# Substitutions in a minibinder against EIF1AD

The target was the probable RNA-binding protein EIF1AD.

Target sequence: MSKTTKKKHVTKEVMDDFVLPEEKEQIVMVTAGRGNNLHEVQDPSGNRFLVSMPTKFRKNVWIKRGDFIIVNPIEEGDRVKAEIVSILYKDQIKYIKDEGKW

Starting binder sequence: ENERIYRTSVVLNGKTIDITIIEEELPDGVEVYASTEDEDVQLNSLRKDGYSVVYARFDGYIYTLYFKDGVLVKQEEEEAHQ

A model of the two together, with the target as the first chain:
Amino acid sequence: MSKTTKKKHVTKEVMDDFVLPEEKEQIVMVTAGRGNNLHEVQDPSGNRFLVSMPTKFRKNVWIKRGDFIIVNPIEEGDRVKAEIVSILYKDQIKYIKDEGKW
Amino acid sequence: ENERIYRTSVVLNGKTIDITIIEEELPDGVEVYASTEDEDVQLNSLRKDGYSVVYARFDGYIYTLYFKDGVLVKQEEEEAHQ
């Protein structure tokens, strides 16, 4: 779309948002589903913790062991340390690696 | 501190699945949790329009299960594409 500023041009629904994690965000790997809208993940140091699936994703986003995701920390979290922000597919992982941010 | 726990069964693609639903009253609304022992079923849940809604992914379908006071009142399904 000519509205890449303000208009809705031919932005493809799934691929226009190749994002890098923001400073507080973290890339983690899903290790298990835990029910109750929660997943267990593992960071690069091997630490495991729980993350929550935000309401907006609960119908249409399904993740499994081995998926990589971006999470945003929850400051007051006890057992649940972060919330899911994005699910990374192969093309997005390649983009992040090519940008040197993996 | 006010939780309600419901244990119920639903039929997804011909299989009976036992689901535990917990409704937790919080200051800003009701949070809905759903779990199952069936390893082939993934669940997500939320409160919507007065219903406790459970989304289930099983056997190539996504199911939307609407509960009112622990009773399944509506069930929808669509093919999963992920």

All structures and changes in binding described here were computed, and none was measured.

## The binder's sheet and its contacts

The first design carried I62P, in the binder's sixth strand, where Ile62 rested against the target's Trp62. Computed binding went down, and the starting sequence remained the best design so far. The proline made no lasting contact with the target. Lacking a backbone NH, it may also have fitted poorly into the strand.

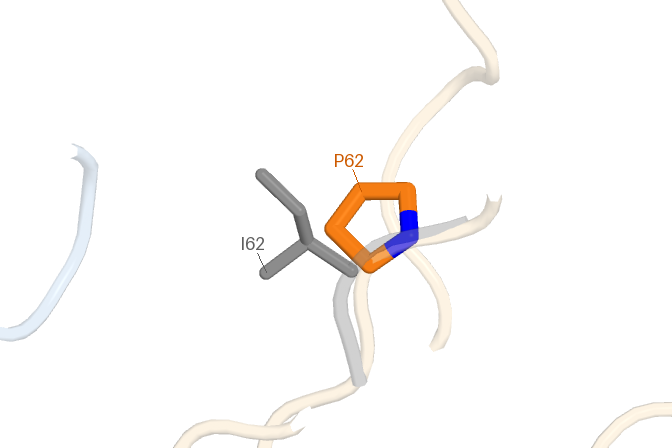
I62P, with the old binder overlaid on the new pose, the old side chain in gray and the new in orange; target residues, blue in these close-ups, are too distant to appear. Each close-up shows one of several predicted models, with close polar atoms joined by dashes; only those that persist from model to model count as bonds in the text.

A34S altered the third strand, where the backbone of Ala34 was hydrogen-bonded to that of the target's Asn36. Predicted affinity fell sharply, and the binder could no longer be placed reliably on the target. Serine can make the same backbone bond, so its hydroxyl perhaps disturbed the local packing or competed for the bonding groups.

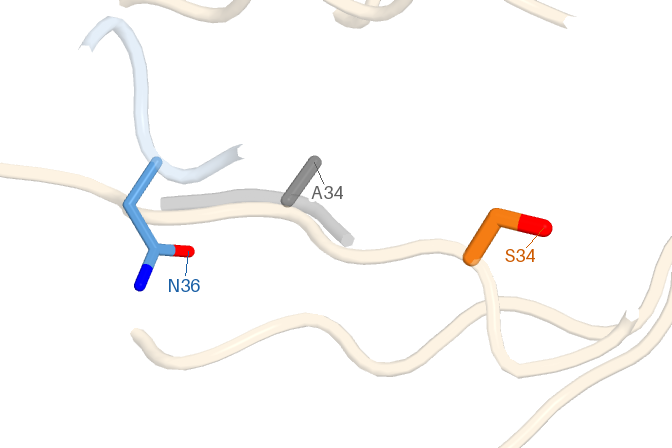
A34S beside the target's Asn36, with the variant superposed on the earlier pose.

L46N and Y55A were made together. Leu46, in the fourth strand, lay against the target's Thr55, while Tyr55, in the fifth, met the target's Arg58, Lys59 and Trp62. This design was a far poorer predicted binder, with no dependable binding arrangement. Both substitutions removed nonpolar surface that had probably helped seat the binder, but their effects could not be separated.

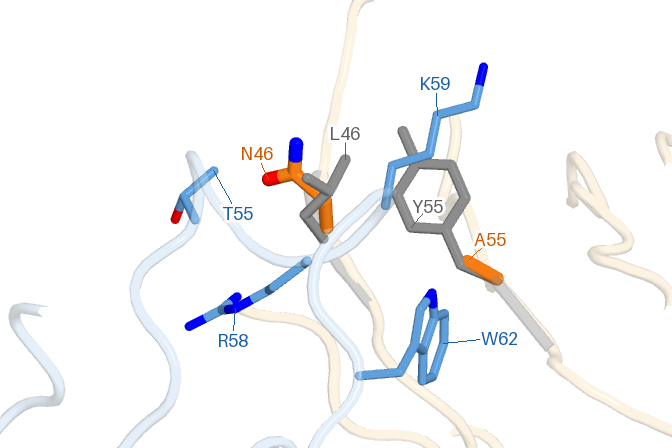
Y55A and L46N, superposed on the earlier pose, with the target's Thr55, Arg58, Lys59 and Trp62.

In the sixth strand, Y61K replaced a tyrosine that had no persistent contact with the target. Predicted affinity rose, and this became the best design so far, so Lys61 was carried forward. The lysine did not engage the target either, and the contacts therefore offered no explanation for the gain.

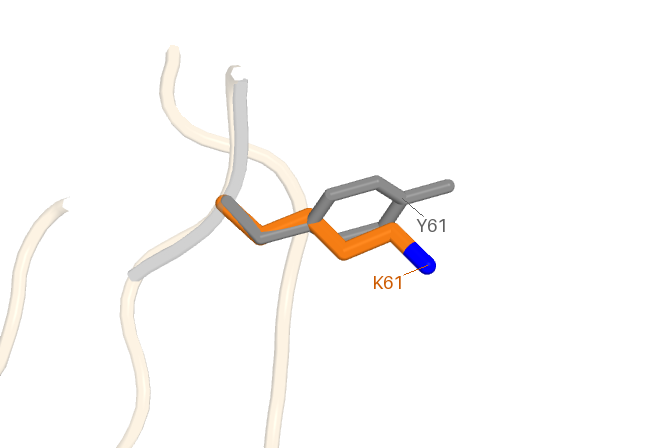
Y61K, with no target residue near enough to be drawn.

The next design combined E78R and Q82D. Glu78, in the seventh strand, formed a salt bridge with the target's Lys59, and the C-terminal Gln82 was hydrogen-bonded to the backbone of the target's Trp62. Computed binding went down steeply, and the placement of the binder became uncertain. Arginine would set a positive charge against the lysine, and aspartate has neither the reach nor the side-chain donor of glutamine. Either could have been responsible.

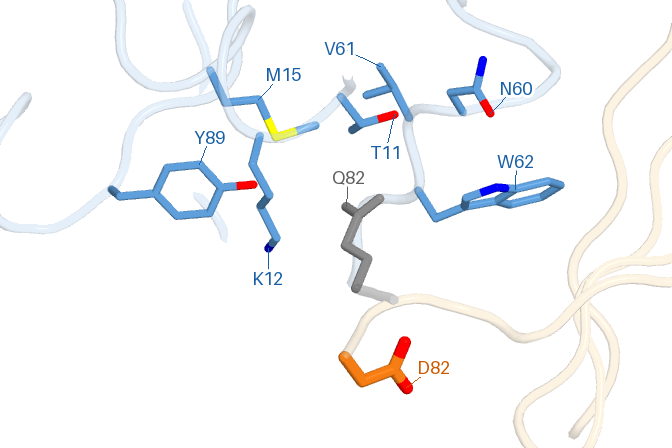
Q82D, superposed on the earlier pose, among target residues including Asn60, Val61 and Trp62.

## The third to fifth strands against the target

Y33T shortened a third-strand side chain that leaned on the target's Asn36. The design came out far behind in the prediction. Threonine still touched Asn36, but the neighboring backbone hydrogen bond from the binder's Ala34 to that residue was lost. A short side chain branched at its β-carbon may have shifted the strand enough to break the pairing.

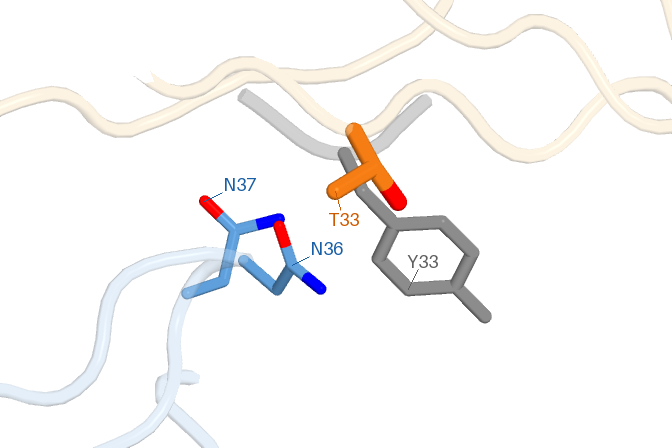
Y33T with the target's Asn36 and Asn37.

L46I exchanged one isomer for another at a position where, in the best design so far, leucine touched the target's Thr55 and Arg58. Predicted affinity decreased markedly. Isoleucine kept the contact with Thr55 but not with Arg58. Since both side chains are hydrophobic and equal in size, shape probably mattered, with leucine carrying its branch farther out toward this helical part of the target.

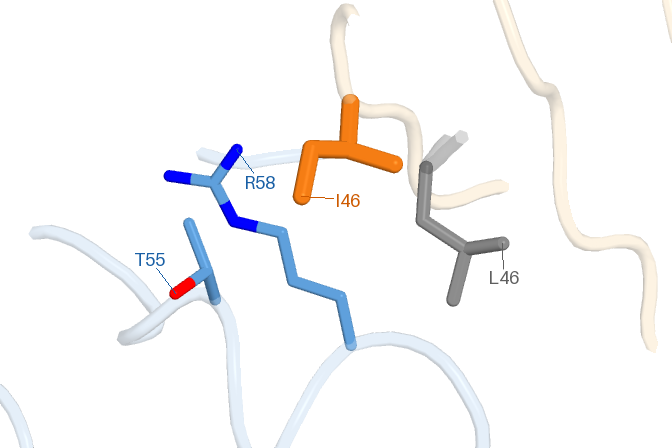
L46I with the target's Thr55 and Arg58.

Q42L replaced a fourth-strand glutamine that lay along the target's Trp62 and was hydrogen-bonded to the backbone of its Ile63. The result was a much poorer predicted binder, for which no trustworthy complex emerged. Leucine can cover an aromatic ring, but its side chain cannot form hydrogen bonds, which suggested that the polar tip of glutamine was needed here.

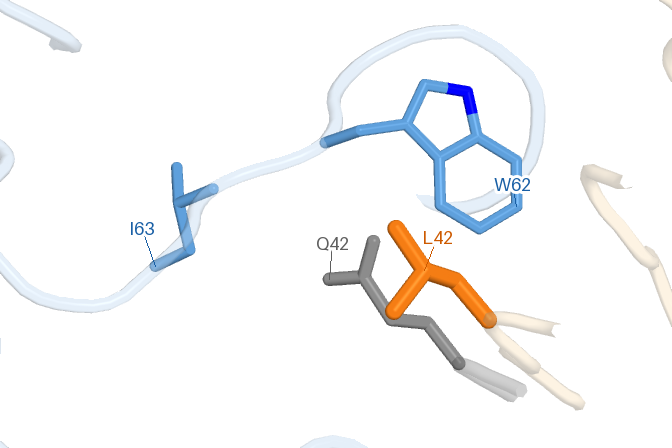
Q42L with the target's Trp62 and Ile63.

S35Y was paired with Y55F. Ser35, in the third strand, only grazed the target's Asn36, whereas Tyr55 lay against the target's Arg58, Lys59 and Trp62. Computed binding went down by a wide margin. Phe55 preserved those contacts, but Tyr35 found no stable partner. The binder also lost the salt bridge from its Glu31 to Arg58 and the backbone bond from its Ala34 to Asn36. The bulky new ring may have displaced the third strand, although the missing hydroxyl at position 55 could also have contributed.

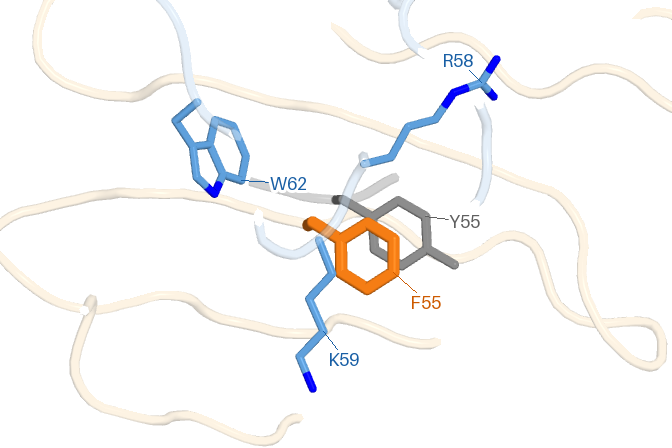
Y55F with the target's Arg58, Lys59 and Trp62.

R57D reversed the charge of a fifth-strand residue that rested on the target's Trp62. Predicted affinity fell a long way, and the binder's position was left in doubt. Arginine offers a tryptophan ring a long aliphatic stem and a flat, positively charged end. The short, negative aspartate offers neither, which plausibly accounted for the loss.

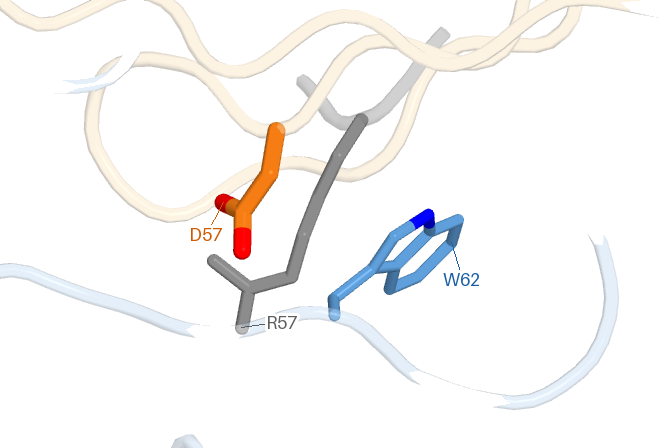
R57D with the target's Trp62.

S45L was made in the fourth strand. Ser45 formed backbone hydrogen bonds with the target's Asn37 and Arg58, and was further hydrogen-bonded to Asn37. The design came out well behind in the prediction and yielded no credible docking. Leucine lacks the hydroxyl, and its bulk probably kept the backbone from approaching this polar patch closely.

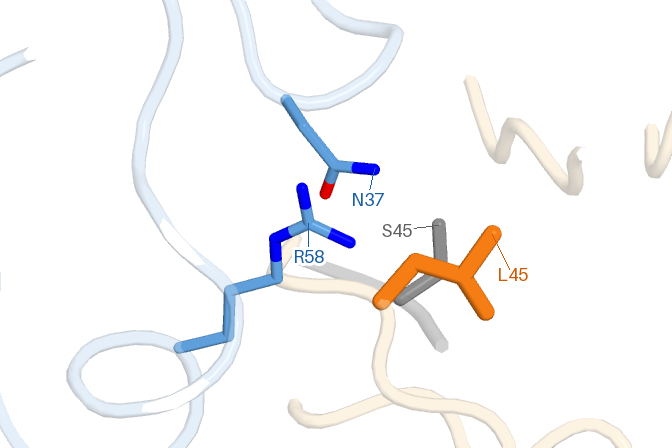
S45L, superposed on the earlier pose, with the target's Asn37 and Arg58.

V32I and S35W both enlarged residues of the third strand. The backbone of Val32 was hydrogen-bonded to the target's Asn37, and Ser35 brushed the target's Asn36. Predicted affinity decreased greatly, with no well-defined complex. As with the earlier tyrosine, a large ring at position 35 may have been hard to accommodate, but neither ring was tested alone.

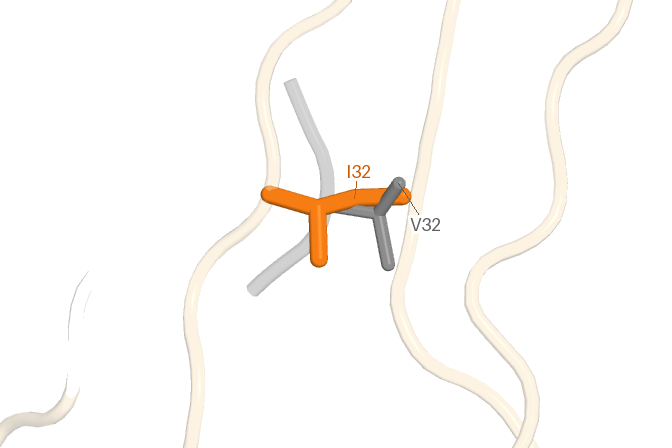
V32I, with no target residue within drawing distance.

Y33M put a flexible, unbranched side chain in place of the tyrosine against the target's Asn36. This design was a better predicted binder and became the best design so far, retaining Met33 along with Lys61. Methionine maintained the contact with Asn36, so an aromatic ring was not required. It may have molded to the surface more readily than tyrosine, while providing the length that threonine lacked.

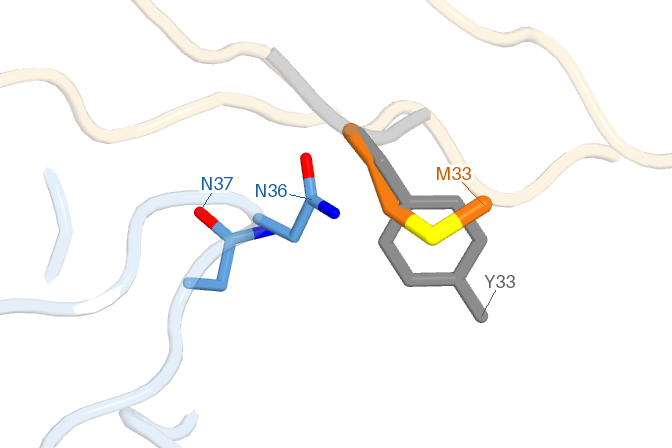
Y33M with the target's Asn36 and Asn37.

V32I was then combined with M33Q, altering the residue whose backbone bonded to the target's Asn37 and the methionine against the target's Asn36. Computed binding went down heavily, and the model did not settle on a reliable placement. Glutamine is about as long as methionine but polar, and may have covered the surface less well. However, both designs containing Ile32 fared badly, so the cause could equally have lain there.

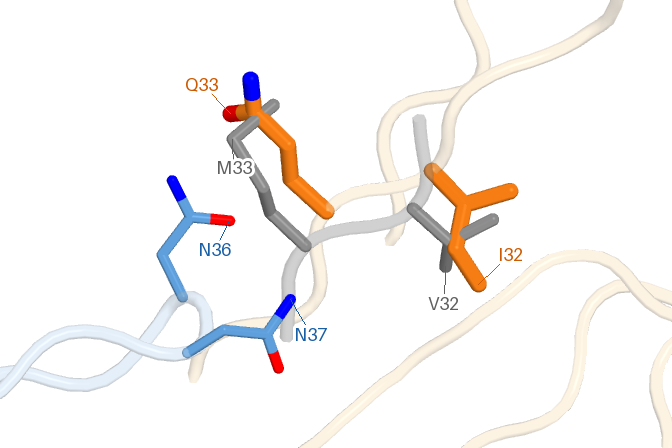
M33Q and V32I with the target's Asn36 and Asn37.

## Around the target's Trp62 and Lys59

L43S and R57L changed the fourth and fifth strands together. Leu43 had only a marginal contact with the target's Trp62, and Arg57 lay against the same residue. Predicted affinity fell substantially. Ser43 and Leu57 each kept a similar contact, but the hydrogen bond from the binder's Gln42 to the backbone of the target's Ile63 disappeared. Either a less hydrophobic neighbor or the loss of arginine might have unsettled that glutamine.

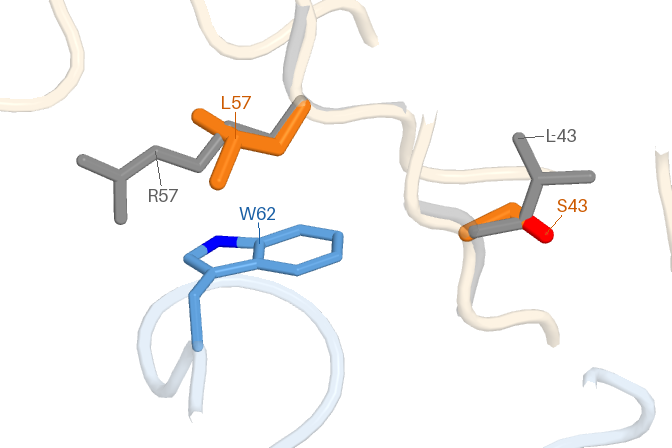
R57L and L43S with the target's Trp62.

N44V and Q82M replaced amides with nonpolar side chains. Asn44, in the fourth strand, was hydrogen-bonded to the backbone of the target's Arg58 and nestled against Arg58 and Trp62. Gln82 touched the target's Trp62 and bonded to its backbone. The design came out far behind in the prediction, without a convincing bound arrangement. The target's backbone probably lost polar partners, although the share of each substitution was unknown.

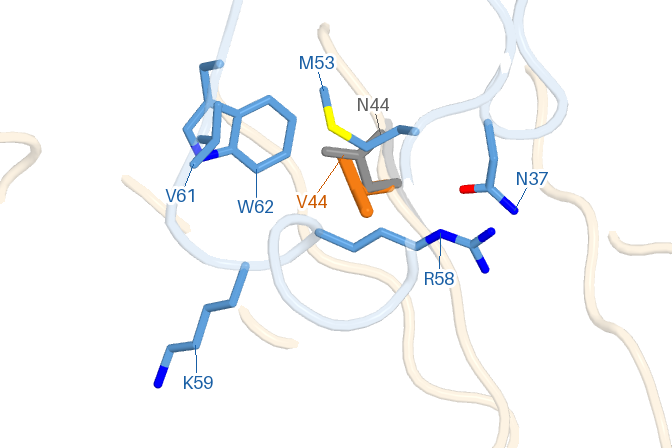
N44V, superposed on the earlier pose, with target residues including Asn37, Arg58 and Trp62.

E24R was introduced with L43V. Glu24, in the second strand, had no regular contact with the target, and Leu43 just reached the target's Trp62. Predicted affinity increased, and both substitutions were carried forward in the best design so far. Arg24 likewise made no sustained contact, Val43 still only skimmed Trp62, and the binder's Ile62 lost its contact with that tryptophan. The contacts did not explain the gain. Valine's preference for strands may have helped, but neither substitution could be credited alone.

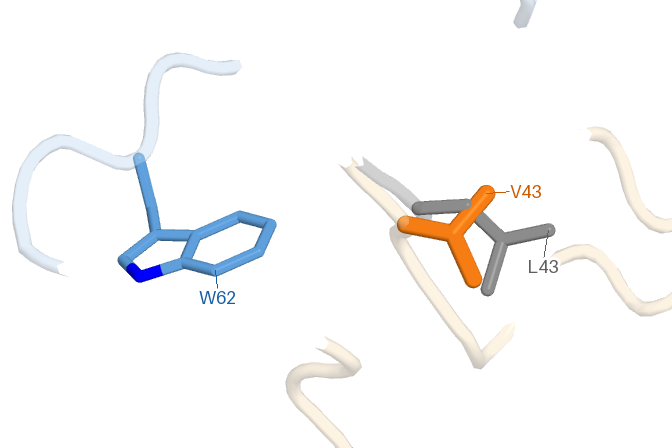
L43V with the target's Trp62.

A56K placed a long, charged side chain in the fifth strand, where alanine had lightly touched the target's Trp62. It gave a far poorer predicted binder whose position could not be established. Because side chains alternate along a strand, this one probably pointed away from the face carrying the binder's Tyr55 and Arg57, and lysine may have disrupted the binder's own packing.

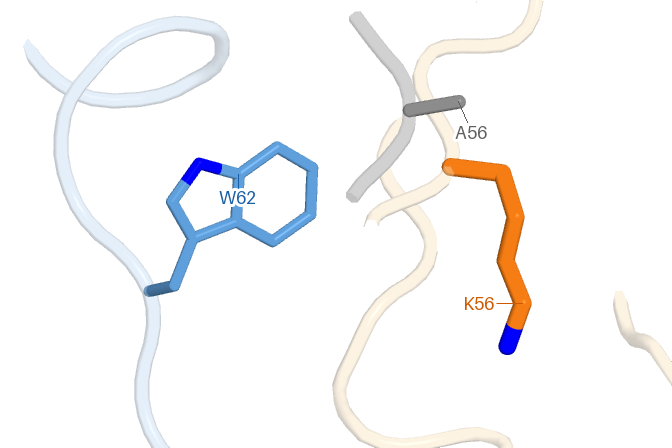
A56K with the target's Trp62.

E78T removed the carboxylate that formed a salt bridge with the target's Lys59. Computed binding went down sharply. Threonine had no steady partner on the target, and although the binder's Ile62 regained its contact with the target's Trp62, this did not compensate. Together with the earlier design containing Arg78, the result suggested that a negative charge mattered here.

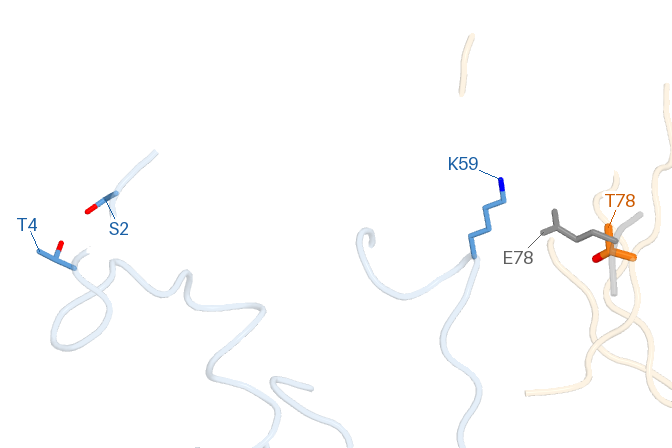
E78T with the target's Ser2, Thr4 and Lys59.

## What the target wants from a binder

The best design overall carried E24R, Y33M, L43V and Y61K. It was a far better predicted binder than the starting design, and its interface was modelled with confidence.

Final binder sequence: ENERIYRTSVVLNGKTIDITIIERELPDGVEVMASTEDEDVQVNSLRKDGYSVVYARFDGKIYTLYFKDGVLVKQEEEEAHQ

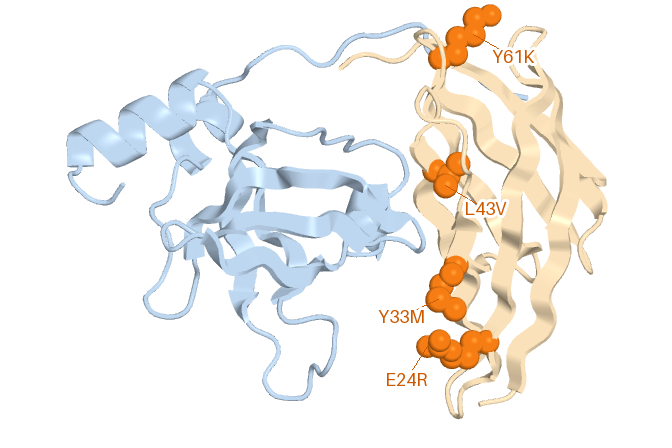
The whole final complex, with the target in pale blue, the binder in pale orange and the side chains that differ from the start as orange spheres.

The predictions favored keeping the binder's third strand close to the target's Asn36 and Asn37, with backbone hydrogen bonds from Val32 and Ala34. Between them, methionine did better than tyrosine at position 33, and threonine did much worse. Alanine was preferred to serine at 34. Designs with isoleucine at 32 or an aromatic ring at 35 did poorly, though always alongside another substitution.

In the fourth strand, the predictions favored polar side chains facing the target's hydrogen-bonding groups: Gln42 for the backbone of Ile63, Asn44 for the backbone of Arg58, and a small Ser45 beside Asn37. Leucine, rather than isoleucine, suited position 46 against the target's Thr55. The target's Trp62 was best served by the binder's Gln42, Asn44, Tyr55, Arg57 and Gln82, and its Lys59 by the acidic Glu78. The evidence for Asn44, Tyr55 and Gln82 came only from their contacts and from paired substitutions.

The changes to avoid, according to the predictions, were nonpolar replacements for these hydrogen-bonding side chains, aspartate at 57, loss of the negative charge at 78, lysine at 56 and proline at 62. Apart from Met33, the retained substitutions lay at positions with little or no target contact, so the predictions favored preserving the central contacts and varying the residues around them.